# Designing an antibody Fv against a bacterial ArsR family regulator

The target is a bacterial ArsR family transcriptional regulator, with this sequence: MARAGTSRTFTDTSEDARLAHAKQAPPSTETPPKPAHDLCEVEGFHPEAIARALSDLPDPNEAQRVADLFALLADPSRVRILHALAREELCVCDVAAVTGLSVSAVSHQLRLLRRAGAVAYRKEGRMAYYRLVDTRLAQLLQEVVQDAR

The starting Fv, numbered sequentially along its heavy (H:) and light (L:) chains, is: VH: DVQLQESGPSLVKPSQTLSLTCSVTGDSVTSNYWSWIRKFPGNRLEYMGYVSSSGSAYYNPSLKSRISITRDTSKNQYYLDLNSVTTEDTATYYCANDDGLYWGQGTLVTVSA VL: DIVLTQSPATLSVTPGNSVSLSCRASQSDDLTVHWYQQKSHESPRLLIKATSTLMSGIPSRFSGSGSGTDFTLSINSVETEDFGMYFCQQNNEAPYTFGGGTKLEIK

In silico complex, binder last:
């Protein structure tokens, strides 16, 4: 019988408490220090701990929105581009000069960020000036960059 | 919990300047882009412009030099001034952060003699 | 300027049925649109960001899609609270523009 890790993934995320009764267990018991920490070695449920964990668990849609926000920061070049745009409205060439990236690499990243709604631009003459517009992303970026220093 | 509230006159005479205030709570006017949008009778929306986190402004070219958007960081407010109004400027005026997450309630401004 | 044309101007629907609202842009090969709902006596509410990203707190019966110049807001199983005005907007290229709106009303 396959047993998933220490996560309590054998059951769905139902709010109902389940009987924490182990079937007559095989000899396998307590977790060794390293290899089995993430396995569920004893069949049983801990209703009070589960209820506490469920009380404010993000639903799948909330979890996805958080993951998408962090995915925008999951590239070092993108972090540097976003940080520069949080400080100034810059054209592609200015962003390239600040970050040391090629114009084509910056253009690619700006297109990706624009499609995600993280940046917007305005034209002034023949120049397009970009800015960071996503409020949540800007707040997150400020916090995580500060912590990394 | 960011909140925006418009304030200002509900009636302005033609050729005068329409002046509105947006009061911001829950965020600083220096940490976002802040916009003015208006809705005409007949449900047409027009983006008027923004003031940046650094205090510079962008204006819709259709408003040309009639518009000014400024801010006061000590009061945590930003402002709309629209000069030389006509009856065609009658609309509901909204302040909003620029990505559209937070909007004021809107204030109807009527331009008539 | 990028012109956004919304159709139909008015859409009558029986609650429980599904609808699609159209927004067509006059140009762009990299454009995305945002979708707002505005009910009577309320401010606009952002539903969909960047064509397809559902905003926090918006029911999952709303979805957005499209590319190029053609964009769609879909409402699966319309509820009575969904009636009101719907606007698309682009803010990729200034001057930023809104569509003319679609009124969703009870049939």

All structures and outcomes here come from computational prediction, and real binding may differ.

## L:A94S

The predicted effect of L:A94S on target engagement is negligible. In CDR-L3, alanine rests against the target's R122 (target residues carry no prefix). Serine keeps that contact and adds a hydrogen bond to the K123 backbone. Elsewhere, H:D99 and H:L101 settle against T135, while H:N32 loses its hydrogen bond to it. The changes may simply cancel, and the starting sequence remains the working design.

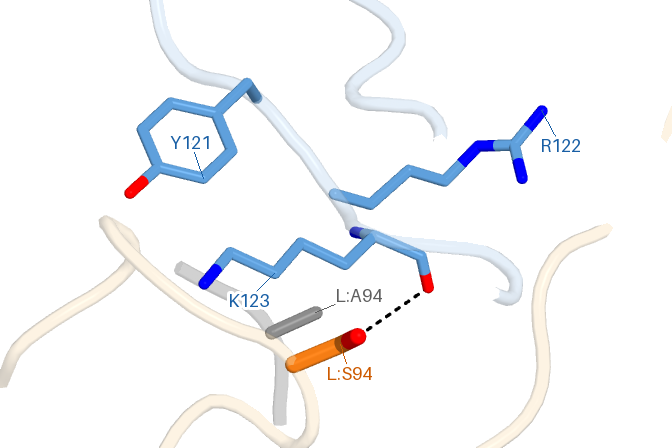
L:A94S beside Y121, R122 and K123, with the old side chain in gray, the new one in orange and target residues in blue. In every panel, a dashed line is a polar contact in that particular model; the text goes by what most predictions agree on, which may be fewer bonds.

## H:Y50A and H:N97H

Binding-wise, the variant with H:Y50A and H:N97H is predicted to be severely impaired. H:Y50 in CDR-H2 normally hydrogen bonds to E89 and lies against R131, while H:N97 in CDR-H3 hydrogen bonds to T135. Alanine removes the ring and its hydroxyl, and histidine puts a ring where a compact amide was. The variant has no reliable docking arrangement, so its contacts cannot be read and neither substitution can be singled out. Both are dropped.

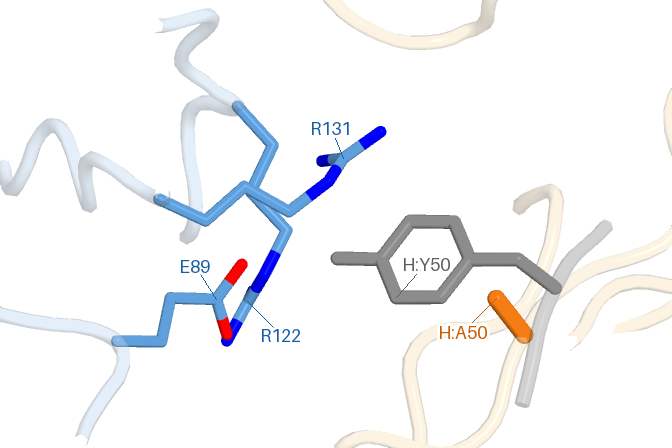
H:Y50A shown with the target's E89, R122 and R131.

## L:D30G

In a word, the prediction for L:D30G is worse. This CDR-L1 aspartate forms salt bridges with R111, R114 and R115, three arginines on a target helix. Glycine only grazes R114. L:K49 also loses its contacts with G117, and L:E93 no longer lies against K123. Such a positive patch probably needs an acidic partner, and glycine is not kept.

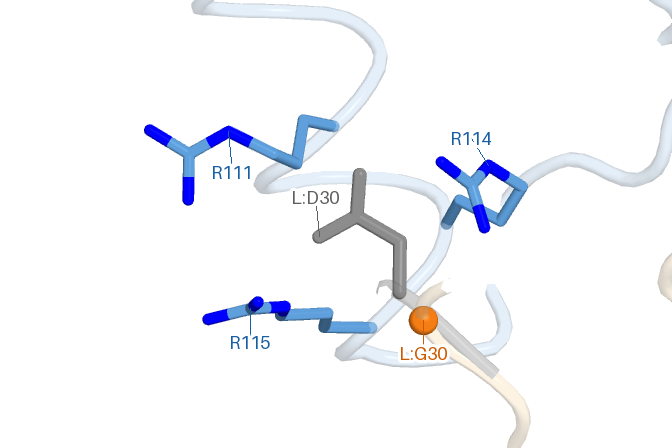
L:D30G facing R111, R114 and R115.

## H:S54R and L:D30E

Following H:S54R and L:D30E, modelled binding is enhanced. In CDR-H2, serine has no lasting contact with the target, whereas arginine reaches E88 and forms a salt bridge. In CDR-L1, the longer glutamate keeps the bridges to R111 and R115, and meets R114 through packing instead.

H:Y33 gains a hydrogen bond to E89 and L:A94 gains one to the Y121 backbone, while L:K49 and L:Y96 lose theirs to the backbones of G117 and Y121. Both new side chains complement the local charge, but their contributions cannot be separated. The pair enters the working design.

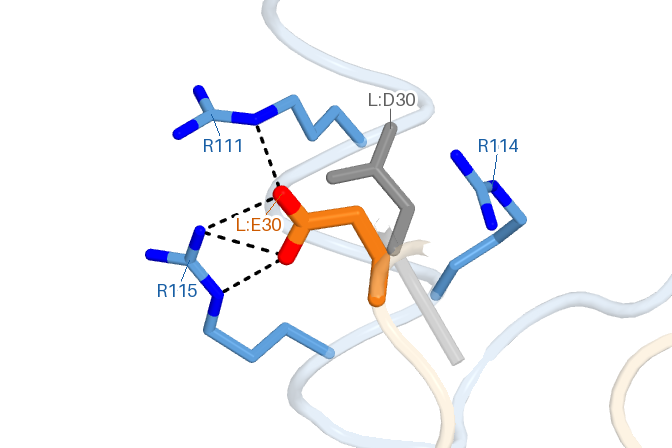
L:D30E among R111, R114 and R115.

## L:N91G

For complex formation, L:N91G brings a predicted gain. The CDR-L3 asparagine only brushes A120 and V133, and glycine keeps just a faint contact with A120. The contacts do not explain the gain. Perhaps a polar amide is unhelpful beside these nonpolar residues, or glycine lets the loop relax. L:G91 is carried forward.

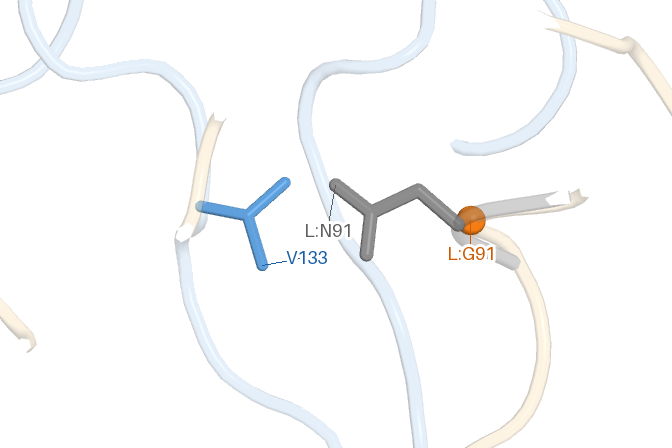
L:N91G near the target's V133.

## H:L101F

With H:L101F, predicted target engagement falls below that of the working design. Leucine in CDR-H3 just reaches T135, and the larger phenylalanine makes no consistent target contact. H:D99 loses its hydrogen bond to the T135 backbone, and L:E30 loses its packing against R115. The ring may disturb how the loop sits without offering anything in return. Leucine stays.

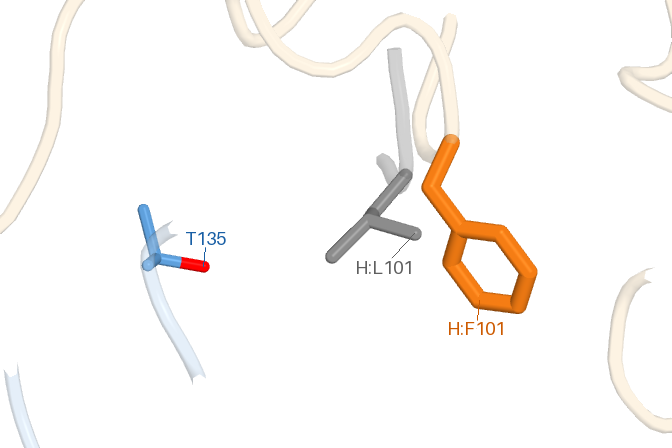
H:L101F near the target's T135.

## H:D99S and L:Y96I

The variant combining H:D99S and L:Y96I is expected to bind much more weakly. H:D99 in CDR-H3 hydrogen bonds to both the side chain and backbone of T135. Serine removes a close approach to the like-charged D134, but also gives up the backbone bond.

In CDR-L3, tyrosine lies against A120 and hydrogen bonds to R131, while isoleucine makes only glancing contact with R131. H:Y33 also loses its bond to E89. This variant cannot tell us which loss matters, and neither substitution is kept.

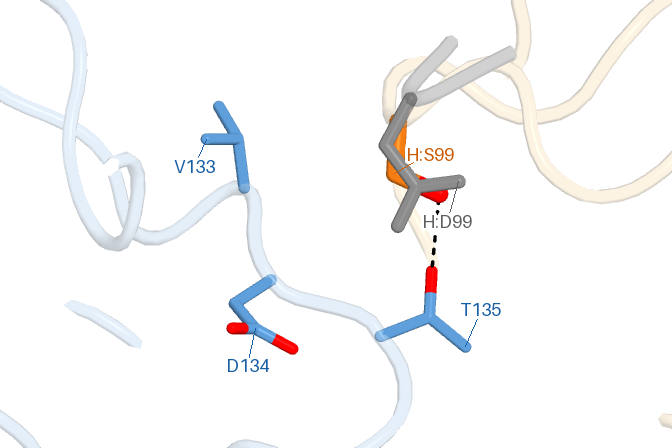
H:D99S beside V133, D134 and T135.

## H:S53N

H:S53N is, in a word, neutral in the prediction. This CDR-H2 serine has no stable target contact, and asparagine reaches the A86 backbone with a hydrogen bond. A bond at the edge of an interface may do little more than replace one to water, which could explain the flat result. The working design is unchanged.

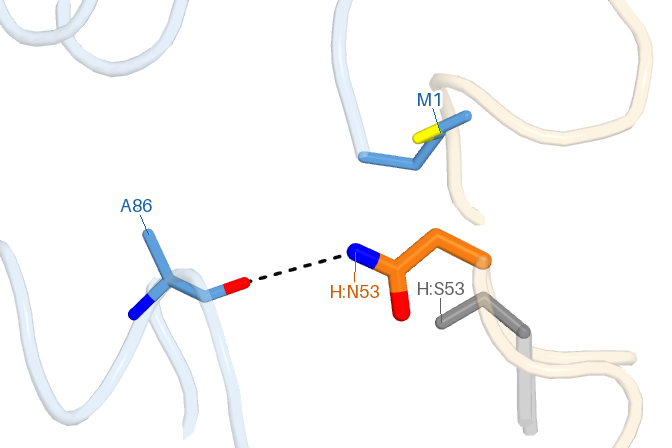
H:S53N shown with the target's M1 and A86.

## L:L54T and L:Y96L

After L:L54T and L:Y96L, predicted binding is stronger. Position L:54 in CDR-L2 hydrogen bonds to R65 through its backbone, and threonine preserves this. At L:96, leucine gives up tyrosine's packing against A120 and its hydrogen bond to R131, barely reaching the arginine. Meanwhile, H:Y50 gains packing against E89, and H:D99 against V133.

The tyrosine's contacts are evidently dispensable here. That casts suspicion on H:D99S in the previous pairing, although branching next to the backbone could make isoleucine fit differently from leucine. Both substitutions join the working design.

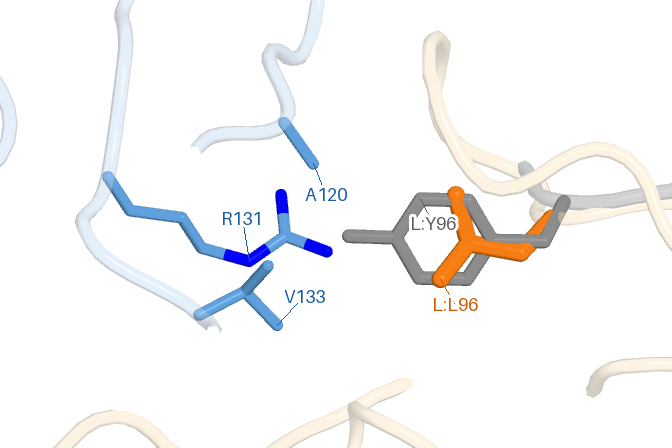
L:Y96L shown with A120, R131 and V133.

## L:T54L

Reverting with L:T54L makes no real difference to predicted complex formation. The backbone hydrogen bond to R65 persists with either side chain. This points to L:Y96L as the main source of the preceding gain, perhaps because leucine lets neighboring heavy-chain residues settle against the target. The working design keeps threonine.

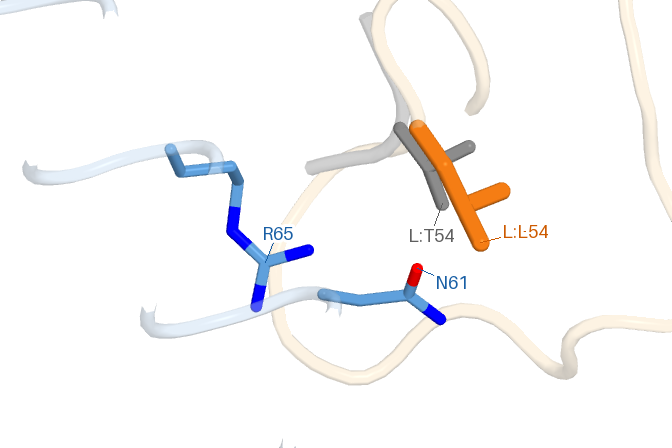
L:T54L near N61 and R65.

## L:T32Y

L:T32Y reduces modelled target engagement. Threonine in CDR-L1 sits against R115. Tyrosine instead lies against R114 and G117 and hydrogen bonds to the V119 backbone. The new contacts look attractive, but the small residue's fit against R115 may be worth more, or the extra bulk may be hard to accommodate. Threonine stays.

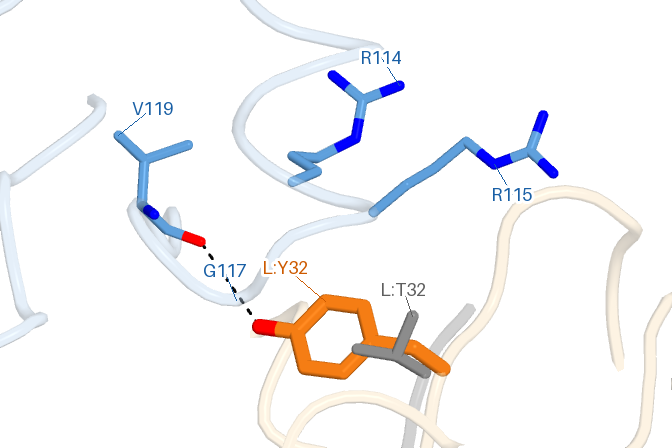
L:T32Y among R114, R115, G117 and V119.

## H:S52K and L:N92H

As for binding, the H:S52K and L:N92H variant is predicted to be impaired. In CDR-H2, lysine turns serine's faint contact with E89 into packing and a salt bridge, but brings positive charge close to R122. In CDR-L3, histidine retains asparagine's backbone bond with Y121, packs against R114 and hydrogen bonds to that arginine's backbone. H:Y50 also gains a bond to R131.

Repulsion from R122 could outweigh these additions, though the histidine cannot be ruled out. Neither is carried forward.

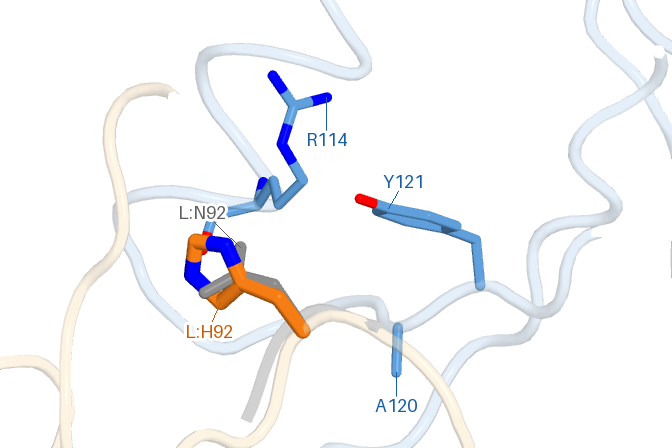
L:N92H beside R114, A120 and Y121.

## H:Y58K

The prediction for H:Y58K is easy to sum up: far worse. The CDR-H2 tyrosine rests against R122. Lysine still touches it and gains a salt bridge to E124, but now places two positive charges together. The Fv shifts on the target, and packing is lost between H:Y50 and E89 and between H:D99 and V133. A neutral aromatic ring appears to suit R122 much better, so tyrosine is retained.

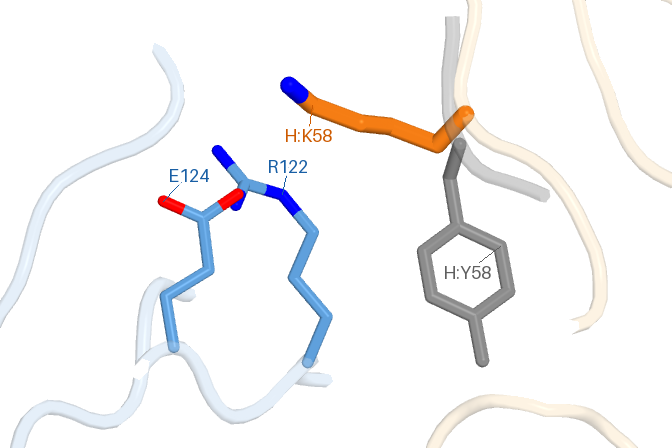
H:Y58K shown with R122 and E124.

## H:D98E

Following H:D98E, expected binding is essentially unaltered. Both acids at this CDR-H3 position form a salt bridge with R131 and pack against V133. The site seems to tolerate the extra length without benefiting from it. Aspartate remains in the working design.

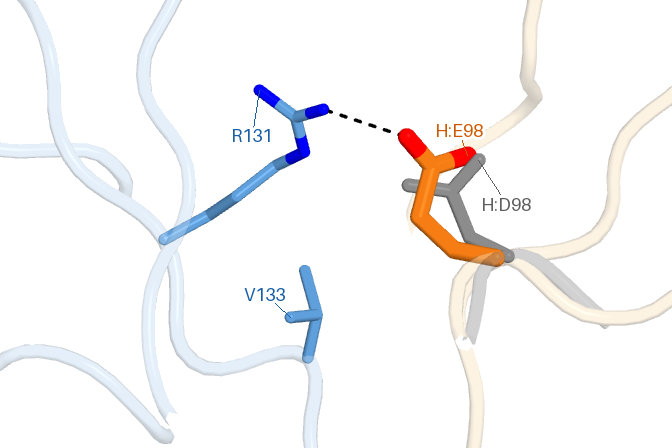
H:D98E beside R131 and V133.

## L:M55W

For the modelled complex, L:M55W amounts to neither a gain nor a loss. Methionine in CDR-L2 skims R65, whereas tryptophan lies against R136. L:D29 gains a salt bridge to R114, L:T32 a hydrogen bond to the R115 backbone, and L:T53 packing against R65. However, L:K49 loses its salt bridge to D134, and L:A50 its contact with A116. It looks like an even trade, and methionine stays.

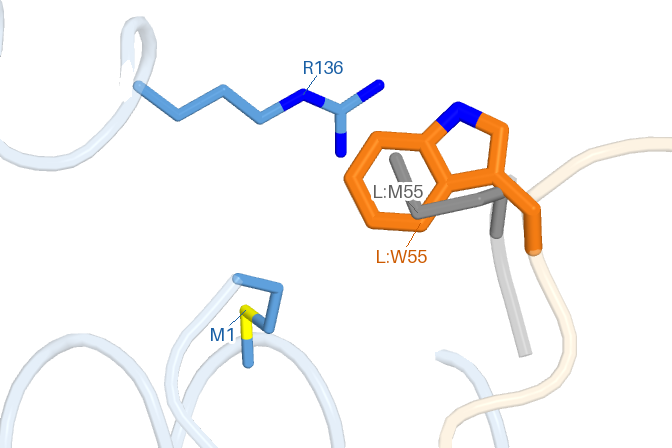
L:M55W shown with the target's M1 and R136.

## H:D98N and L:T32M

Together, H:D98N and L:T32M sharply lower predicted target engagement. Asparagine at H:98 still packs against V133, but offers R131 only a hydrogen bond in place of a salt bridge. Methionine at L:32 contacts G117 and, like tyrosine there, abandons R115. H:Y50 gains a bond to R131 and H:D99 packs against T135, while H:N32 loses its bond to T135.

Both the missing charge and the bulkier side chain could contribute, in unknown shares. Both substitutions are discarded.

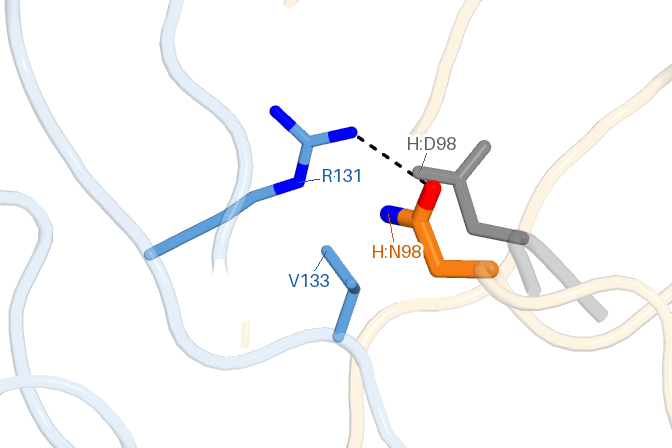
H:D98N beside R131 and V133.

## L:A50W and L:T54L

With L:A50W and L:T54L, computed binding is greatly impaired. In the working design's CDR-L2, L:A50 fits against A116 and the L:T54 backbone bonds to R65. The variant yields no trustworthy placement on the target, leaving no new contacts to interpret. Since L:T54L alone is neutral, tryptophan is the likely cause, probably because it cannot fit where two alanines meet. Neither substitution is kept.

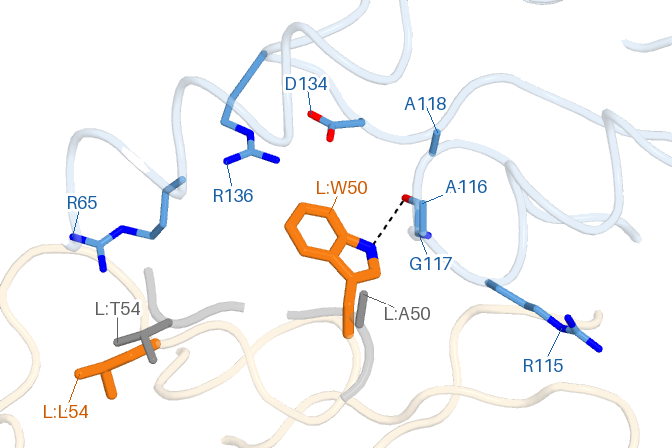
L:A50W and L:T54L shown with R65, R115, A116, G117, A118, D134 and R136.

## The resulting design

The best design overall carries H:S54R, L:D30E, L:L54T, L:N91G and L:Y96L. It is predicted to bind far better than the starting Fv, with a confidently modelled interface.

Its sequence is: VH: DVQLQESGPSLVKPSQTLSLTCSVTGDSVTSNYWSWIRKFPGNRLEYMGYVSSRGSAYYNPSLKSRISITRDTSKNQYYLDLNSVTTEDTATYYCANDDGLYWGQGTLVTVSA VL: DIVLTQSPATLSVTPGNSVSLSCRASQSDELTVHWYQQKSHESPRLLIKATSTTMSGIPSRFSGSGSGTDFTLSINSVETEDFGMYFCQQGNEAPLTFGGGTKLEIK

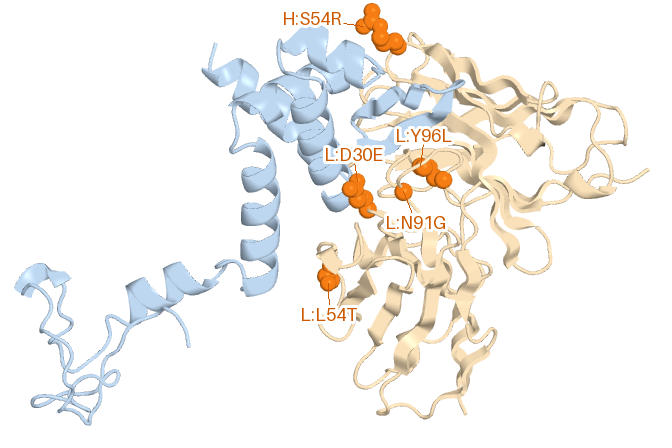
The whole final complex, with the target in pale blue, the binder in pale orange and side chains that differ from the start as orange spheres.

## What this target wants from a binder

The predictions favor acids opposite two positive sites: L:30 facing R111, R114 and R115, and H:98 facing R131, where aspartate and glutamate perform alike. Arginine at H:54 complements E88, though it was only tried alongside L:D30E.

They also favor keeping the tyrosines at H:33, H:50 and H:58, which cover E89, R131 and R122, and the polar H:N32, H:N97 and H:D99 around T135. L:K49 pairs with D134, and the CDR-L3 backbone bonds to the Y121 strand. Several of these roles rest on modelled contacts or paired substitutions rather than isolated tests.

Modest size is preferred elsewhere: threonine at L:32, alanine at L:50, glycine at L:91, and leucine rather than an aromatic at L:96 and H:101. The predictions argue against positive charge near R122, bulk against the R115 to G117 stretch, and removing the key acids. An added hydrogen bond or salt bridge often brings no predicted benefit, particularly when established contacts are lost in exchange.